# Shaping a minibinder against a GspG domain protein

Our target was a type II secretion system protein GspG C-terminal domain-containing protein from Bacteria division TA06, possibly just one domain of it.

Target sequence: MHTPMARLTMTVLLASFSLGILGCREAKQEREMVEEALDIMISMPEKTRVVADLAAIRREIELYRVHHNGSYPSSLKDLPLNLHYPDEYNYDPRTGKVSSTHYPTL

The site ran along a helical stretch of the target, from Glu30 to Arg59, and took in nearby loop residues such as Asn82 and His84. We began with a 75-residue minibinder that faced it with its second and third helices.

Starting sequence: NIRKKLEKEFEKELKKLVKKYGKKSPKEFLKKGRDLFFDIVVRFVESPEFKSNKDFDEFREELKKKFKKIVKKLQ

Backbone model:
């Protein structure tokens, strides 16, 4: 009863525990990869946020011109903007042109 | 509308990537999924339906929800 039964019980418990641990590790590893993928997607390439910021700035510049007899704003700070990167952009109030420092061709 | 068309295209293309790479090549799936996400986002921002960064952030959150839902089915 003791030795043969104890070895069989321990073997079954170890096998069951090992199978449970392996199953949990695989599910945990897949879940971690999903979460890592979501984190990568959330962090999204900086470039897409710059594209969105530039589009928002250019739209607000045009709206400003409509309400100010064709005049350009003196500064981007005059515009109701909520930029991802407030310090990224170069603005020329003489031409109304805006560009990104890191992505000048956008 | 363009926003909904882009959301459907993202879901359709992402399901194709899951089928082709999902469990077999997860790093390749992530790379191509990220490239797809970038393409869809840029096309939304260039569309006439984009008006502000609020619209961008809402669209991005919707794509994130679709990505999470599809990837959960991979598990």
């Amino acid at each position: 009863m003791h030795t043969p039964m104890a070895r069989l019980t321990m073997t079954v418990l170890l096998a069951s525990f090992s199978l449970g641990i392996l199953g949990c590790r695989e599910a945990k590893q897949e879940r971690e990869m999903v979460e890592e993928a979501l984190d990568i997607m959330i962090s999204m390439p900086e470039k897409t946020r710059v594209v969105a910021d530039l589009a928002a700035i250019r739209r607000e510049i045009e709206l400003y011109r409509v309400h100010h007899n064709g005049s350009y704003p003196s500064s981007l700070k005059d515009l109701p903007l909520n930029l991802h990167y407030p310090d990224e952009y170069n603005y020329d109030p003489r031409t109304g042109k805006v560009s990104s420092t890191h992505y000048p061709t956008l | 509308n363009i926003r909904k068309k882009l959301e459907k295209e993202f879901e359709k293309e992402l399901k194709k990537l899951v089928k082709k790479y999902g469990k077999k090549s997860p790093k390749e799936f992530l790379k191509k999924g990220r490239d797809l996400f970038f393409d869809i986002v840029v096309r939304f921002v260039e569309s006439p339906e984009f008006k502000s960064n609020k619209d961008f952030d809402e669209f991005r959150e919707e794509l994130k929800k679709k990505f999470k839902k599809i990837v959960k089915k991979l598990q």

Every structure and outcome here came from prediction, and none from experiment. Each candidate was built on, and compared with, the best design so far: the baseline.

## 1. Pro26 to Phe and Arg34 to Lys

Under these substitutions in the binder's second helix, the predicted interface became stronger, and both were carried forward. Phe26 took over proline's contact with the target's Met33, while Lys34 kept the target's Ile40 and added Met41. More nonpolar contact may have helped, but neither change could claim the credit alone.

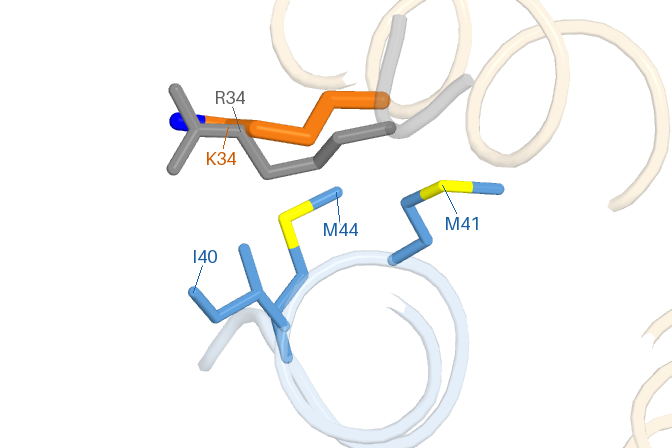
Arg34 to Lys, with the old side chain gray, the new one orange, and the target's Ile40, Met41 and Met44 blue. Throughout, dashed lines are the polar contacts of just the one model drawn; the description keeps to bonds found in a majority of the models.

## 2. Phe56 to Ile

One would have expected this variant to bind far more weakly than the baseline, and it was dropped. In the binder's third helix, Phe56 had nestled among the target's Thr48, Arg49, Ala52 and His84. With isoleucine, the binder could not be placed reliably. A shorter, branched side chain probably could not fill the ring's space.

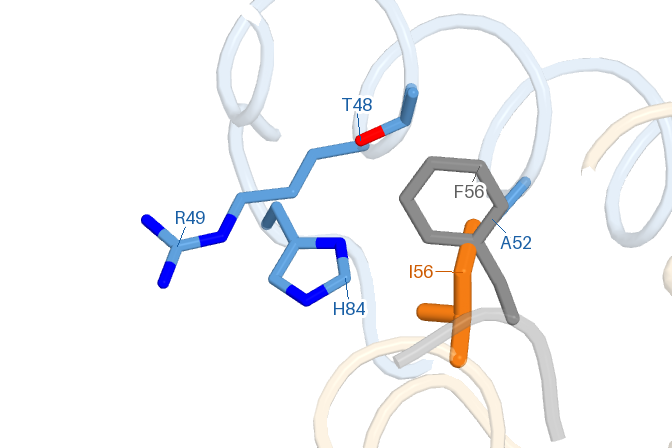
Phe56 to Ile, among the target's Thr48, Arg49, Ala52 and His84.

## 3. Leu30 to Trp, Lys51 to Asp and Lys64 to Ile

This candidate was predicted to be a looser binder, so the baseline stood. The binder's Leu30 had rested on the target's Ala37 and Met41, its loop residue Lys51 beside the target's Arg59, and its Lys64 against the target's Leu38 and Ile42. The variant's placement was uncertain, so we could neither describe new contacts nor single out a culprit.

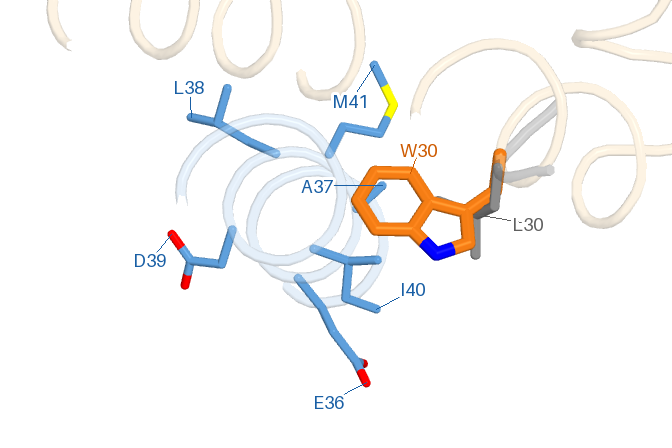
Leu30 to Trp, laid onto the earlier design's pose, near the target's Ala37, Ile40 and Met41.

## 4. Lys23 to Asn

With this substitution in the binder's first helix, the modelled interface weakened, and lysine stayed. Lys23 had only grazed the target's Glu30. Asparagine made fuller contact, but gave up a positive charge near that acid, which may have mattered more. The binder's Phe67 also lost the target's Ala37.

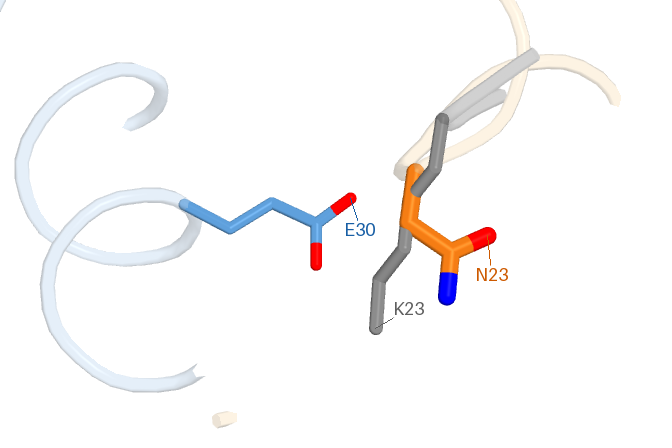
Lys23 to Asn, beside the target's Glu30.

## 5. Asn53 to Thr

We would have expected this variant to bind more tightly, and it became the baseline. At the start of the binder's third helix, threonine kept the hydrogen bond to the target's Asn82 backbone and the contact with His84, but lost the bond to the target's Asp53. The binder's Leu30 gained the target's Ile40. These contacts did not clearly explain the improvement.

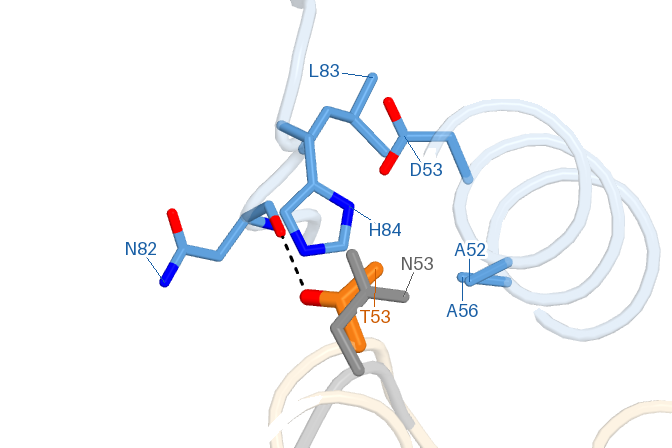
Asn53 to Thr, near the target's Asp53, Asn82 and His84.

## 6. Phe26 to Met

The resulting design was computed to be a far looser binder and was discarded. The binder's Phe26 had spanned the target's Met33 and Ala37, whereas methionine reached only Met33. A broad, rigid ring apparently covered this nonpolar patch better than a flexible chain.

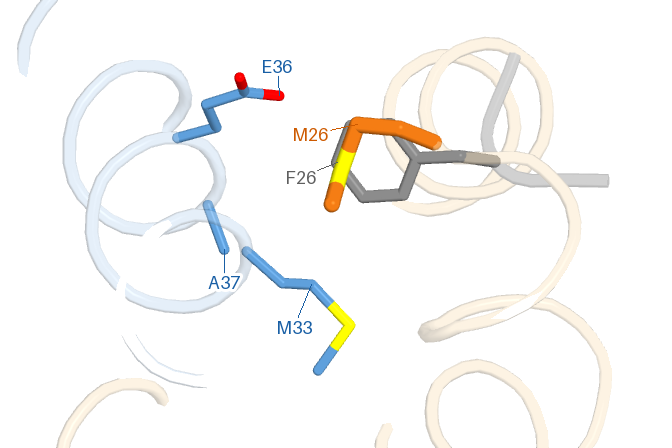
Phe26 to Met, against the target's Met33, Glu36 and Ala37.

## 7. Lys64 to Trp and Val71 to Tyr

Under this pair in the binder's third helix, the predicted interface became weaker, and neither was kept. Trp64 still met the target's Leu38 and Ile42, and Tyr71 still met its Val34. But the binder shifted, its Leu30 leaving the target's Ile40 and its Lys68 leaving the target's Leu38. Perhaps the added bulk forced that move.

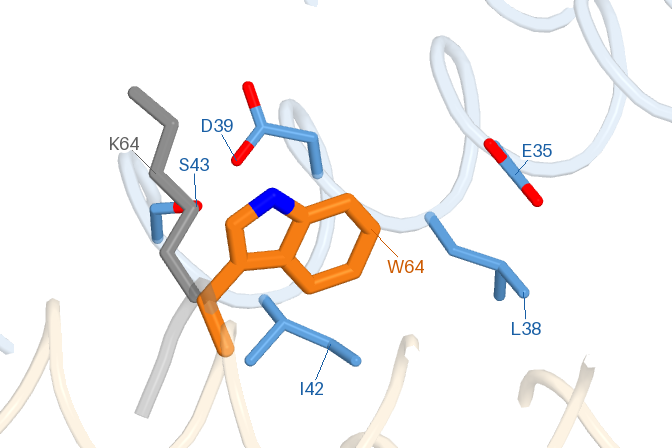
Lys64 to Trp, near the target's Leu38 and Ile42.

## 8. Gly33 to Ser and Arg60 to Phe

One would have expected this variant to bind about as tightly as the baseline, which stayed in place. The binder's Gly33 had brushed the target's Met41, and serine found no lasting partner. The binder's Arg60 had touched the target's Ile42 and sat near Arg49, a like charge. Phenylalanine removed that pairing and lay against the target's Pro45 and Thr48. Losses elsewhere may have offset any benefit.

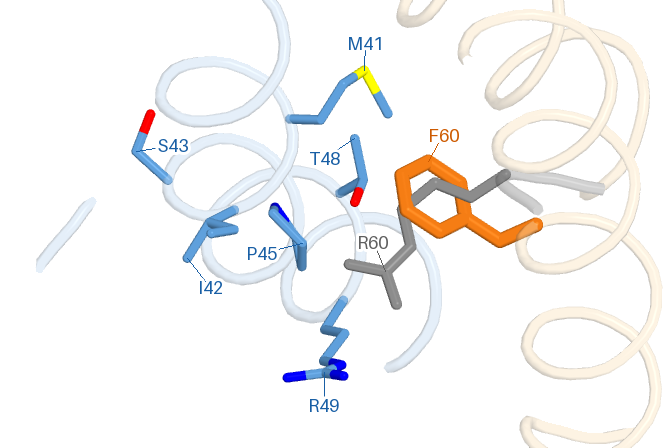
Arg60 to Phe, near the target's Ile42, Pro45, Thr48 and Arg49.

## 9. Phe56 to Tyr, Arg60 to Phe and Gln75 to Leu

This trio gave a tighter predicted binder, and all three went forward. The binder's Tyr56 kept the old ring's neighbors and added hydrogen bonds to the target's Thr48 and the backbone of Arg49. Phe60 again traded the like-charge pairing for the target's Pro45. At the binder's tail, where glutamine had no steady partner, Leu75 reached the target's Met33 and Val34. Each change made chemical sense, but their contributions could not be separated.

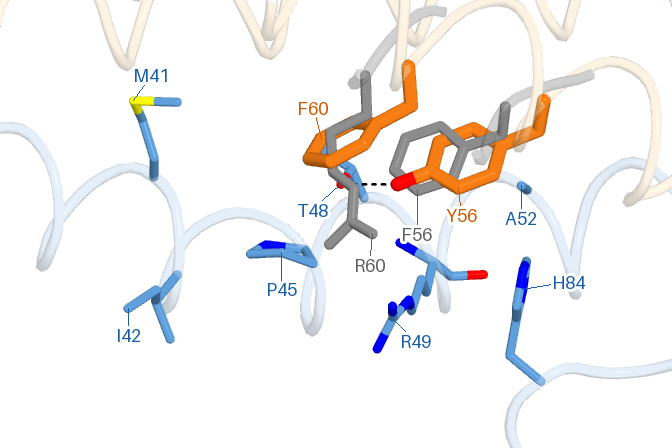
Phe56 to Tyr and Arg60 to Phe, by the target's Pro45, Thr48, Arg49, Ala52 and His84.

## 10. Asp57 to Gln

With this substitution in the binder's third helix, the computed interface weakened, so aspartate remained. Both side chains hydrogen-bonded to the target's His84, although in the variant the binder's Lys51 slipped off the target's Arg59. A short, charged partner may have suited the histidine better than a longer, neutral one.

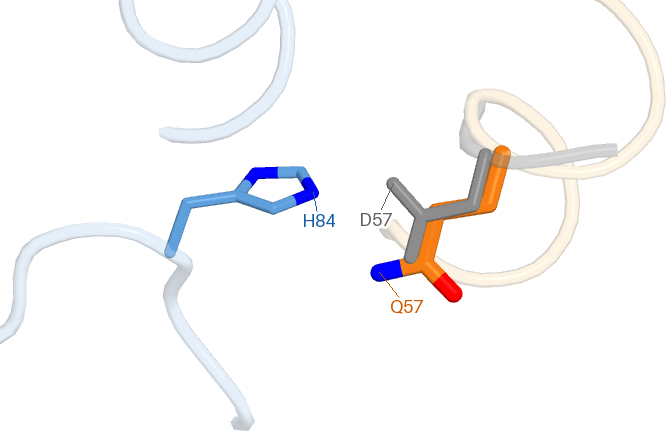
Asp57 to Gln, beside the target's His84.

## 11. Phe37 to Met

We would have expected about the same binding from this variant, and it was not adopted. In the binder's second helix, Phe37 had leaned on the target's Met44, while methionine only skimmed the target's Ile42. That particular ring contact seemed to contribute little.

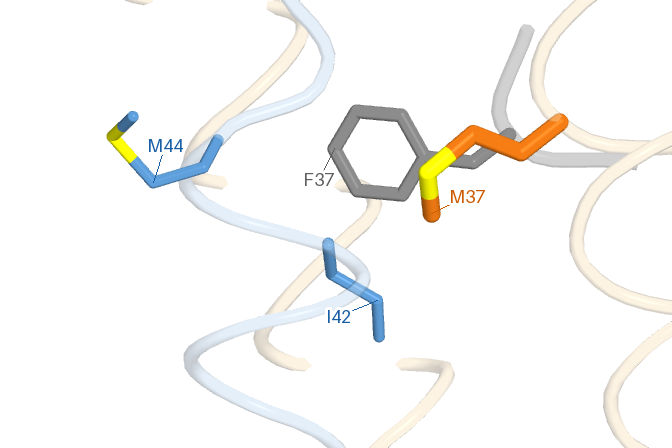
Phe37 to Met, near the target's Ile42 and Met44.

## 12. Phe38 to Lys

Here the result was a looser predicted binder, and we kept phenylalanine. The binder's Phe38 had covered the target's Lys47 and Val51. Lysine touched the target's Thr48 instead and brought a positive charge close to Lys47. Repulsion and lost nonpolar cover were both plausible costs.

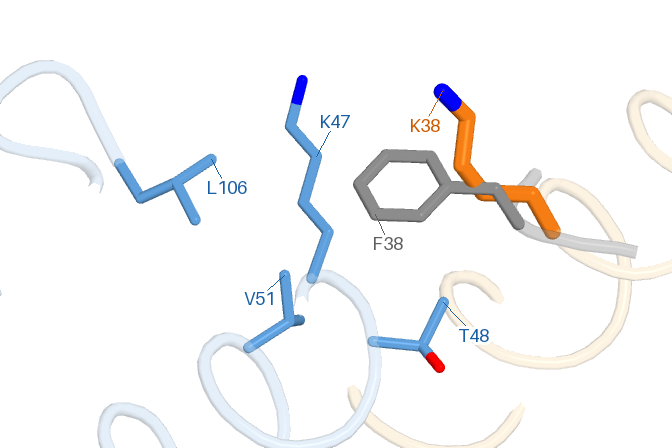
Phe38 to Lys, among the target's Lys47, Thr48, Val51 and Leu106.

## 13. Val45 to Thr and Phe60 to Met

Under these substitutions, the modelled interface grew stronger, giving a new baseline. The binder's Thr45, similar in shape to valine, kept the target's Ala52 and Ala55. Met60 left the target's Pro45 and only grazed Thr48. Elsewhere, the binder's Lys23, Phe26 and Val42 picked up the target's Glu30, Glu36 and Val51, respectively. The gain may have come from better overall seating, since the substituted positions explained little.

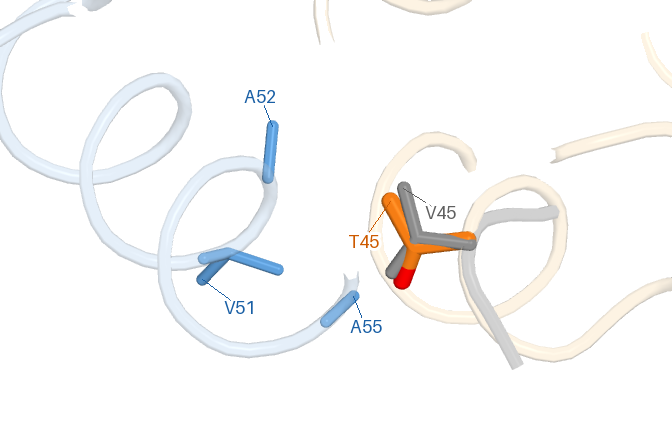
Val45 to Thr, against the target's Val51, Ala52 and Ala55.

## 14. Phe67 to Tyr

One would have expected this variant to bind more tightly, and it was carried forward. In the binder's third helix, tyrosine preserved the ring's contacts with the target's Ala37, Leu38 and Met41, reached Ile40 too, and hydrogen-bonded to the Ala37 backbone. The hydroxyl probably added a polar anchor while the ring stayed on its nonpolar patch.

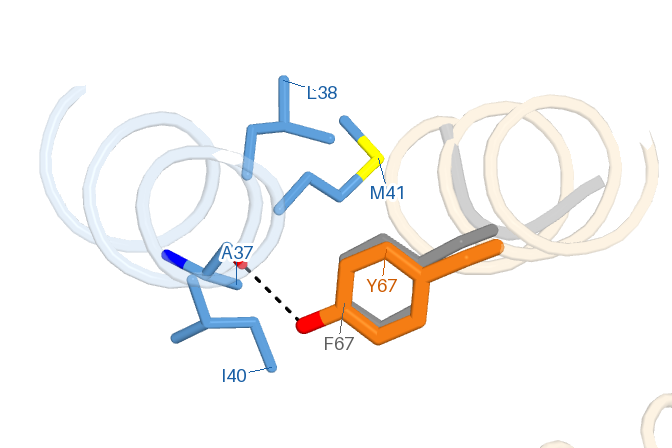
Phe67 to Tyr, against the target's Ala37, Leu38, Ile40 and Met41.

## 15. Tyr56 to Trp

This candidate was predicted to be a far looser binder and was set aside. Tryptophan still touched the target's Thr48, Arg49, Ala52 and His84, but lost the hydrogen bond to Thr48. The binder's Phe38, Val42 and Thr45 also shed contacts. Phenylalanine had worked here without that bond, so the larger ring's fit was probably part of the trouble.

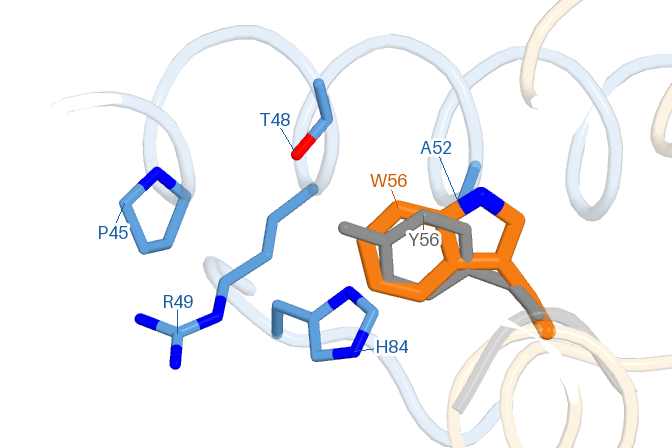
Tyr56 to Trp, among the target's Thr48, Arg49, Ala52 and His84.

## 16. Val41 to Thr and Lys72 to Tyr

With this pair, the predicted interface became weaker, and the baseline held. The binder's Thr41 touched the target's Thr48 as valine had, and its Tyr72 kept the target's Leu38 while adding Val34. However, the binder's Tyr67 lost the target's Ile40. The contacts did not reveal which substitution was responsible.

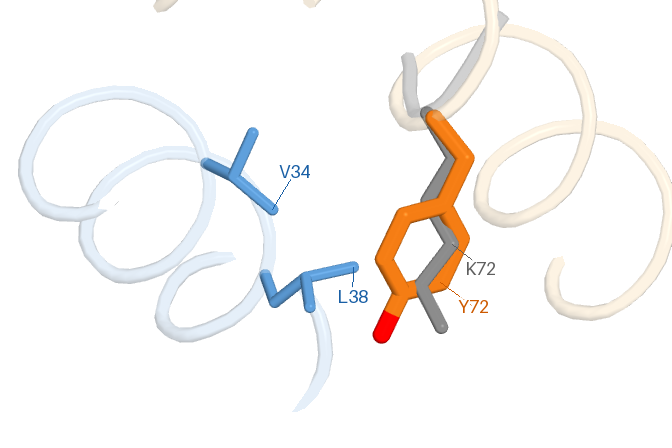
Lys72 to Tyr, near the target's Val34 and Leu38.

## 17. Leu75 to Lys

We would have expected this variant to bind more weakly, so leucine stayed. The binder's terminal Leu75 had rested on the target's Val34, while lysine, like the original glutamine, made no lasting contact. That nonpolar spot seemed to prefer a nonpolar partner.

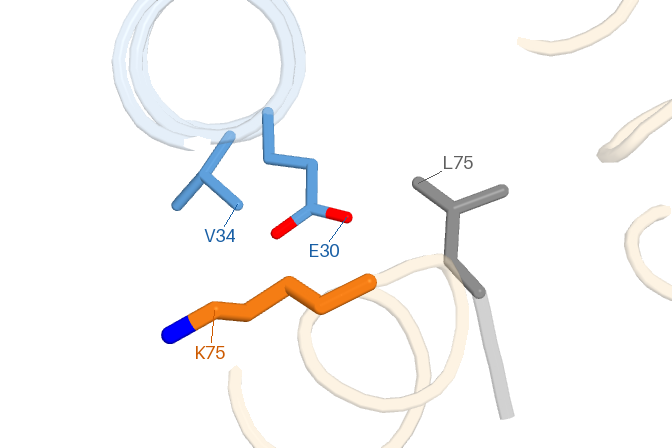
Leu75 to Lys, with the old binder laid onto the new pose, near the target's Glu30 and Val34.

## What the predictions favored

The best design was candidate 14, with a confidently modelled interface and far better predicted binding than the start. It carried Pro26 to Phe, Arg34 to Lys, Val45 to Thr, Asn53 to Thr, Phe56 to Tyr, Arg60 to Met, Phe67 to Tyr and Gln75 to Leu.

Final sequence: NIRKKLEKEFEKELKKLVKKYGKKSFKEFLKKGKDLFFDIVVRFTESPEFKSTKDYDEFMEELKKKYKKIVKKLL

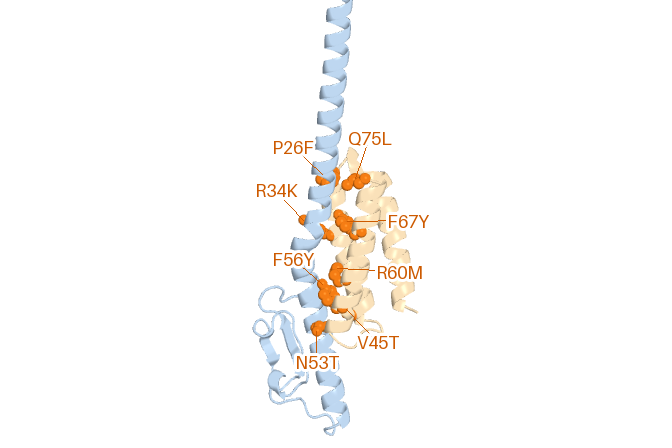
The final complex, with the target pale blue, the binder pale orange and the side chains that differ from the start as orange spheres.

So what did this target want? The predictions favored well-fitted aromatic rings along its helical face. The most sensitive binder positions were 26, with phenylalanine over the target's Met33 and Ala37, and 56, with tyrosine or phenylalanine among the target's Thr48, Arg49, Ala52 and His84. They also favored the binder's Phe38 by the target's Lys47 and Val51, its Tyr67 bonded to the target's Ala37 backbone, and its Leu75 on the target's Val34.

At the polar edges, they favored the binder's Thr53 and Asp57 by the target's Asn82 and His84, and its Lys23, which ended in a salt bridge with the target's Glu30. Binder position 37 tolerated either phenylalanine or methionine.

The predictions argued against methionine at binder position 26, isoleucine or tryptophan at 56, lysine at 38 or 75, and paired bulky rings at 64 and 71. Above all, they favored rings of the right size, with a hydroxyl where the target offered it a partner.